A glycine, with no side chain to shield its backbone, sits in a loop among acidic residues on the surface of a carrier domain-containing protein from Candidatus Chisholmbacteria. That surface is the target of a 94-residue minibinder, which meets it with two helices. Nothing here is measured: every structure and every effect on binding is a prediction.

Target sequence: MNPADNQGNQLNQELKIKSILSDHLGIAVQDLTPNADLREDLNAEELEIADLLMKLEKELAIRISREDAKRIKTVGDILEYFQD

Starting binder: SENYTVEELKEILARLTRKIDYSYRRLAFNAQRYREAARTAAEEGGEEAEEARAKMAEIAGLIAWLKIKLEELKRERARFERKLREKIAEEARQ

Predicted starting complex, target first:
């Protein structure tokens, strides 16, 4: 396995996740930093976050439990959960 | 409870002001997204134009939702501004 291929796949997945976030929430990609809090920094409402997570599950074919969904606070949390 | 200090009220107002400011920027971003989709719908044809029109509808719904949320934030800020004024007046009488 080529390390460059793995790094490229990881970057492509991150870009895909941020694109879904930006498109669904109507938030500029530059605001989607890892430390950005969805509620406090980006003004996302609970229903918007729930809808976003459902969209991510569908687009990425990765399920998230209700328990894990409650722990999602930042863009970084989403990236960590939905990568690989 | 309902007994906020002056400092707590100021912190709440600063947070609400930041949320209101970001809401305006989010609205501006989506107004630009809408215009770009409209340009694509007008300049392209077929599937690309159709997709752009669907995007326009989606963005319009988001803008309407954001305006509702912005007004809620403004009302909440006005409520806490009154509380701060009342608290300052209350403390001045002591």
């Amino acid at each position: 396995m080529n390390p460059a291929d793995n790094q490229g796949n990881q970057l492509n997945q991150e870009l895909k996740i941020k694109s879904i976030l930006s498109d669904h929430l109507g938030i500029a990609v530059q605001d989607l930093t890892p430390n950005a809090d969805l509620r406090e920094d980006l003004n996302a409402e609970e229903l918007e976050i729930a809808d976003l997570l459902m969209k991510l599950e569908k687009e990425l074919a990765i399920r998230i439990s209700r328990e894990d969904a409650k722990r999602i606070k930042t863009v970084g949390d989403i990236l960590e959960y939905f990568q690989d | 409870s309902e007994n906020y200090t002056v400092e707590e009220l100021k912190e709440i107002l600063a947070r609400l002001t930041r949320k209101i400011d970001y809401s305006y920027r989010r609205l501006a971003f989506n107004a630009q997204r809408y215009r770009e989709a409209a340009r694509t719908a007008a300049e392209e044809g077929g599937e690309e134009a159709e997709e752009a029109r669907a995007k326009m509808a989606e963005i319009a719904g988001l803008i309407a939702w954001l305006k509702i949320k912005l007004e809620e934030l403004k009302r909440e800020r006005a409520r806490f501004e009154r509380k701060l004024r009342e608290k300052i007046a209350e403390e001045a009488r002591q």

Each variant is compared with the parent sequence, meaning the best design so far. All swaps are in the binder, and target residues are identified as such.

Is D21->G predicted to be beneficial, detrimental or neutral?

Result: Detrimental. Neither residue at this first-helix position keeps a steady hold on the target, yet the binder's K19 and Y22 lose hydrogen bonds to it. Glycine's flexibility may loosen the helix that carries them.

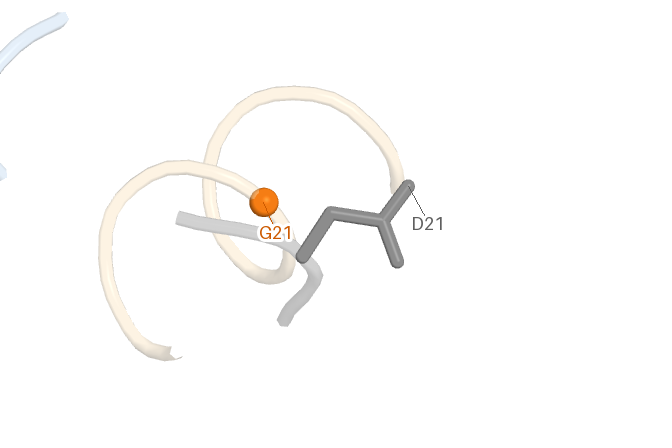
D21->G, with no target residue near enough to draw; close-ups show old side chains in gray, new ones in orange and target residues in blue. The close-ups each come from a single predicted structure, whose polar contacts are dashed; a bond that most other predictions lack is treated as absent in the text.

True or false: F29->D with N30->G would impair recognition of the target?

Result: True, and severely, in the prediction. In the parent sequence, F29 lies against the target's G26, I27 and A28, while N30 hydrogen-bonds to the backbone of that glycine. The variant has no reliable placement, and either swap could be responsible.

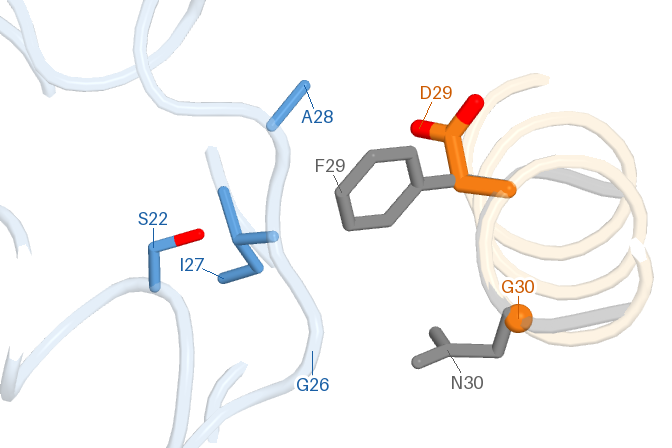
F29->D and N30->G, overlaid on the parent's pose, beside target S22, G26, I27 and A28.

Does R33->K with L73->A make a weaker binder?

Result: Yes, much weaker by prediction. R33 pairs with the charge of target D23 and hydrogen-bonds to its backbone; L73, on the second helix, only grazes target N43. No dependable pose remains. Lysine may lack arginine's reach, but the swaps are not separated here.

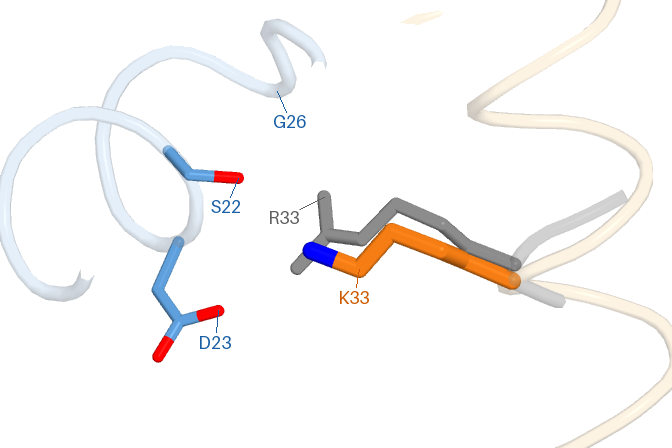
R33->K beside target S22, D23 and G26.

What does N30->D do to predicted affinity?

Result: Lowers it sharply, leaving the binding position uncertain. Asparagine's amide can donate a hydrogen bond to the backbone of target G26. Aspartate has nearly the same shape but cannot donate, and it brings negative charge to an acidic surface, which probably explains the loss.

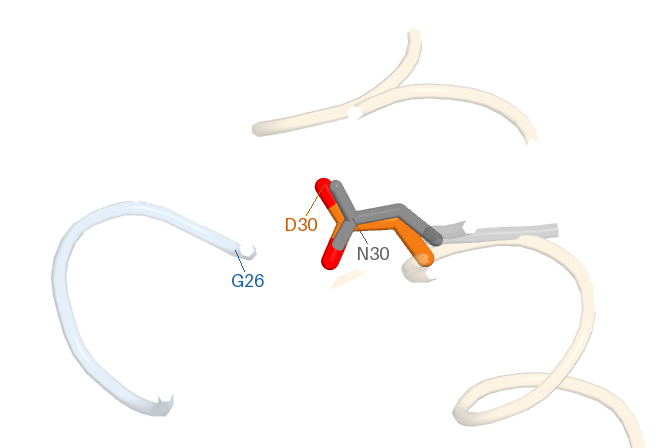
N30->D beside target G26.

Any binding penalty from R26->W?

Result: Yes, a large predicted penalty. R26, on the first helix, hydrogen-bonds to the backbone of target L25, rests on I27 and forms a salt bridge with E48. Tryptophan keeps only the I27 contact, adding packing on target L42 and a hydrogen bond to D31. The binder's K19 loses contacts too, suggesting that the bulky ring disturbs the fit.

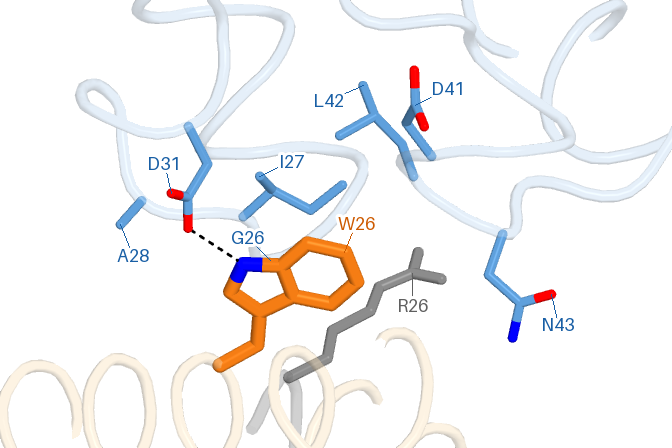
R26->W among target I27, D31, L42 and N43.

Which label suits R33->M: beneficial, detrimental or neutral?

Result: Strongly detrimental in the model, with no convincing pose. Methionine is long, but can replace neither the salt bridge nor the backbone hydrogen bond to target D23. Since the lysine variant also fares badly, arginine's guanidinium group may matter beyond its charge.

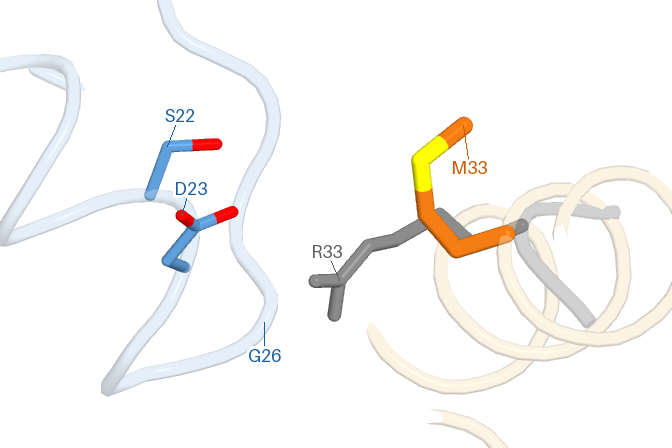
R33->M beside target S22, D23 and G26.

Y22->R would impair recognition: is that true?

Result: True, recognition is predicted to suffer. Y22 hydrogen-bonds to target D31 and lies against it and L42. Arginine turns instead to target D41, bonding to its backbone, and the binder's K19 loses its bond to target R39. Losing the nonpolar contact with L42 may be the cost.

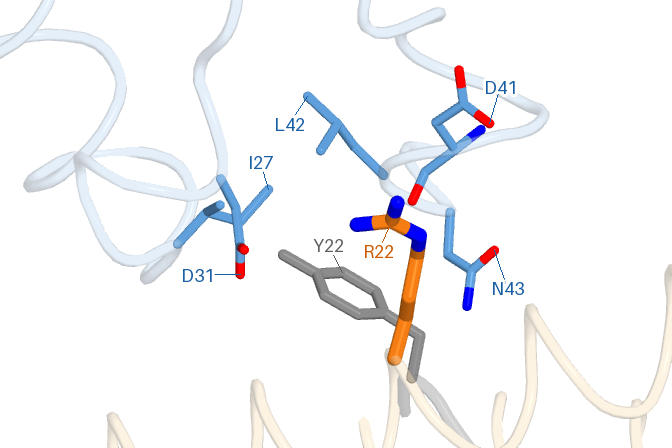
Y22->R near target D31, D41 and L42.

Would K55->Y make this a weaker binder?

Result: Not weaker, just about equivalent in the prediction. On the second helix, a salt bridge to target D23 becomes a hydrogen bond to the same residue. The charge here seems dispensable.

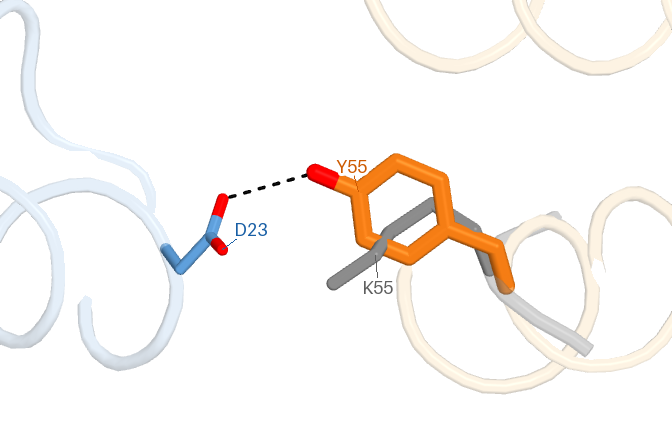
K55->Y beside target D23.

How does F29->Y affect predicted affinity?

Result: It holds steady. The ring still covers target G26, I27 and A28, and the new hydroxyl bonds to target S22 without evident gain. The parent sequence keeps F29.

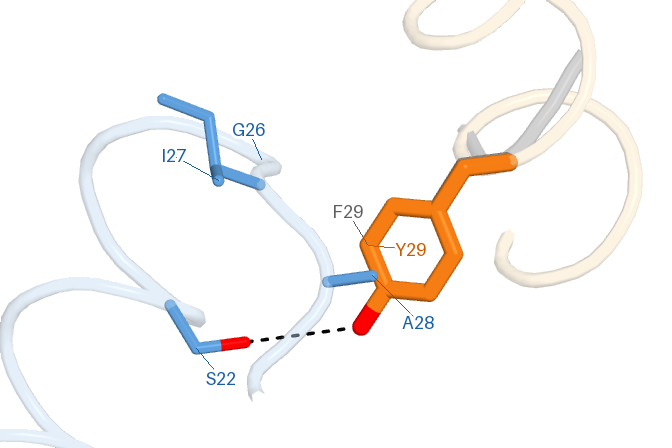
F29->Y against target S22, G26, I27 and A28.

Is there a binding penalty from R26->E?

Result: Yes, a heavy one is predicted, and the binder finds no trustworthy pose. A side chain that paired with target E48 now shares its charge, so repulsion is the likely cause.

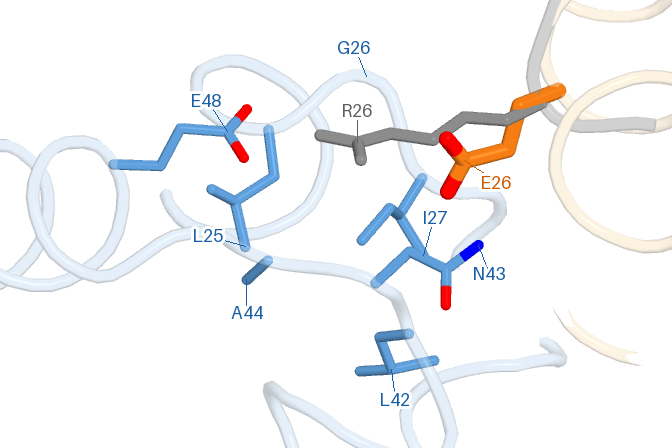
R26->E, overlaid on the parent's pose, near target L25, I27 and E48.

Is K19->L beneficial, detrimental or neutral?

Result: Neutral, as modelled. Leucine gives up the salt bridge to target E40 and the hydrogen bonds to R39 and N43, retaining only packing on N43. The binder's K69 shifts from target E45 to E48 and the N43 backbone, perhaps compensating. K19 stays.

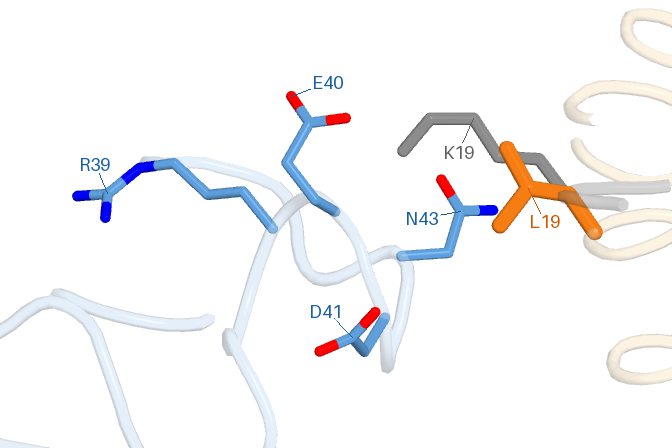
K19->L near target R39, E40 and N43.

True or false: K19->Q would impair recognition?

Result: True, according to the prediction. Glutamine, like leucine, only rests against target N43. This time, however, K69 gains nothing and the binder's R15 loses its salt bridge to target E40, which may account for the difference.

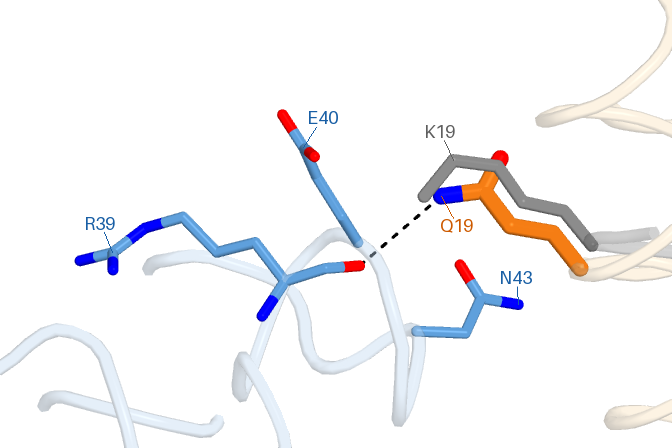
K19->Q near target R39, E40 and N43.

Does E58->R weaken the binder?

Result: No, it is predicted to strengthen it. E58, on the second helix, puts negative charge close to target D23. Arginine only brushes that residue, and the binder's K55 loses its salt bridge there, so the gain probably comes from relieving repulsion. This variant becomes the parent sequence.

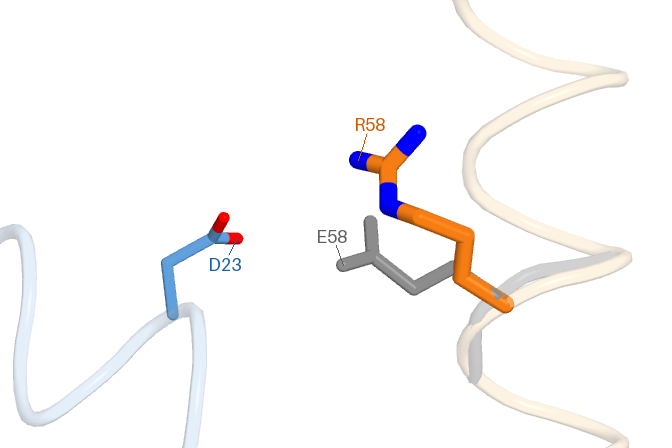
E58->R beside target D23.

What happens to predicted affinity with S23->T?

Result: It falls. Both side chains hydrogen-bond to target N43 from the first helix, but with threonine the binder's K19 loses its bonds to target R39 and N43. Why so small a change disturbs K19 is unclear.

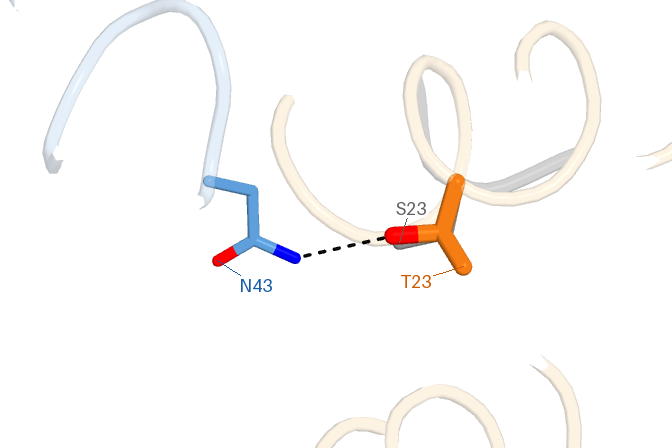
S23->T beside target N43.

Any penalty from Y22->M with R26->N?

Result: None; the pair is a predicted bonus. Methionine keeps the packing on target L42 and asparagine that on I27, though the old polar contacts disappear. Target E48, released by R26, now bonds with the binder's W65 and K69. Smaller side chains may let the second helix settle, but neither swap can be credited alone. Both enter the parent sequence.

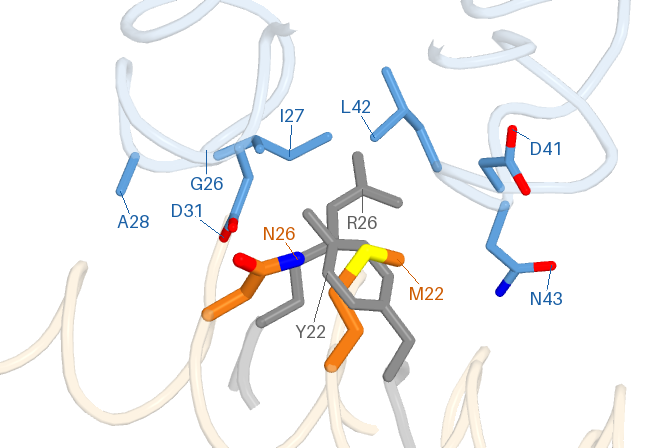
Y22->M and R26->N near target I27, D31, L42 and N43.

Is R25->Y with L73->T beneficial, detrimental or neutral?

Result: Detrimental, by prediction. In the current parent sequence, R25 forms a salt bridge with target D31 and L73 leans on target N43. Tyrosine offers only a hydrogen bond, threonine makes no lasting contact, and the binder's M22 leaves target L42. Either swap may contribute.

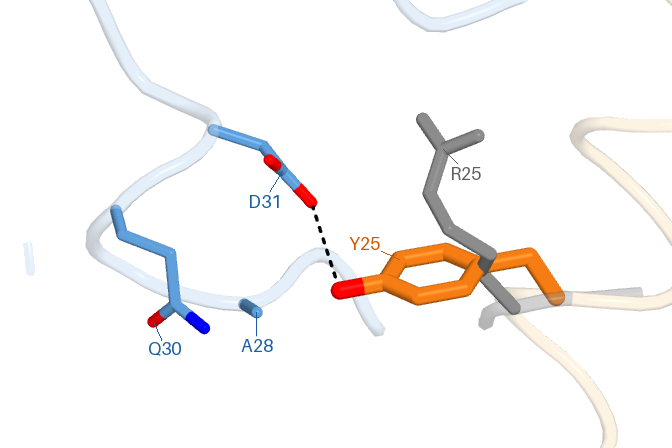
R25->Y near target A28, Q30 and D31.

S23->I would impair recognition: true?

Result: Not true; recognition is predicted to improve. S23 has had no steady contact since the swaps at 22 and 26. Isoleucine reaches target N43 and packs against it, while the binder's K19 gains hydrogen bonds to N43 and the E40 backbone. Threonine is also branched and did worse in an earlier parent, so nonpolar bulk or the changed surroundings may be what helps. I23 is carried forward.

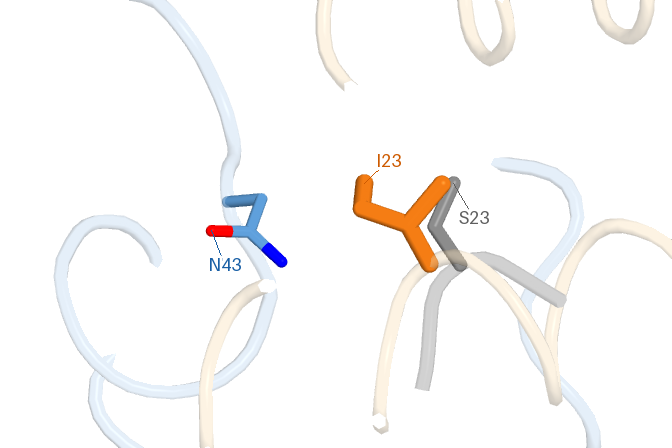
S23->I beside target N43.

Do F29->Y and L62->F together make a weaker binder?

Result: Yes, far weaker as modelled. Tyrosine again covers the target loop and bonds to target S22. On the second helix, L62 rests on target L25, whereas phenylalanine moves to G26, and the binder's K19 loses several hydrogen bonds. F29->Y was neutral earlier, so suspicion falls on the larger residue at 62, though it is never tested alone.

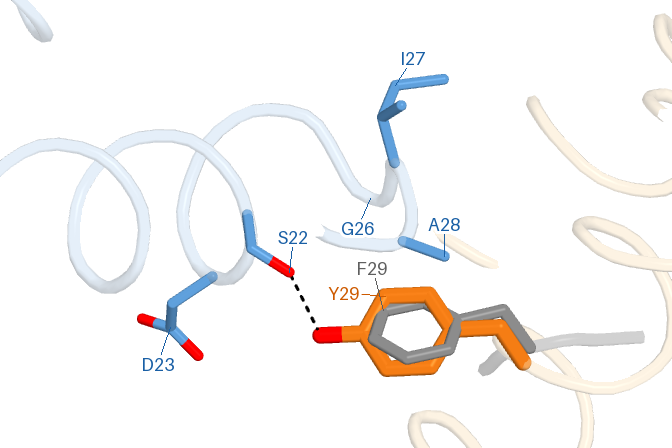
F29->Y near target S22, D23, G26, I27 and A28.

The best design overall carries Y22->M, S23->I, R26->N and E58->R. It is predicted to bind far better than the starting binder, with a confidently modelled interface.

Final binder: SENYTVEELKEILARLTRKIDMIYRNLAFNAQRYREAARTAAEEGGEEAEEARAKMARIAGLIAWLKIKLEELKRERARFERKLREKIAEEARQ

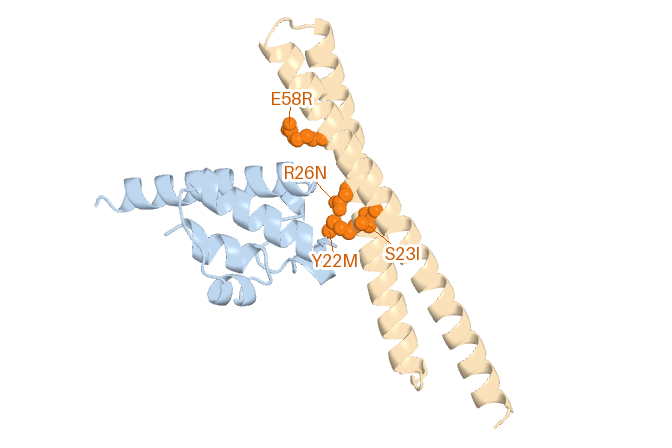
The final complex, with the target in pale blue, the binder in pale orange and side chains that differ from the start as orange spheres.

The predictions favor a binder that grips the target's glycine loop and the nearby D23. That means an aromatic ring at binder position 29 over target G26 to A28, asparagine at 30 donating to the G26 backbone, and arginine at 33 paired with D23. Around target N43, they favor isoleucine at binder position 23 and lysine at 19, where leucine is tolerated in the starting design. Methionine at 22 and asparagine at 26 are favored as a pair.

The binder's R15, R25 and K69 answer the target's acidic E40, D31 and E48, while its L62 rests on target L25 and its W65 on E45 and E48. Of these supporting positions, only 25 and 62 are varied, and never alone.

The predictions argue against acidic side chains at binder positions 26, 30 and 58, glycine at 21, tryptophan at 26 and probably phenylalanine at 62. Positive charge is no universal remedy, as arginine at 22 shows: this target appears to reward a close fit and the absence of repulsion more than added polar contacts.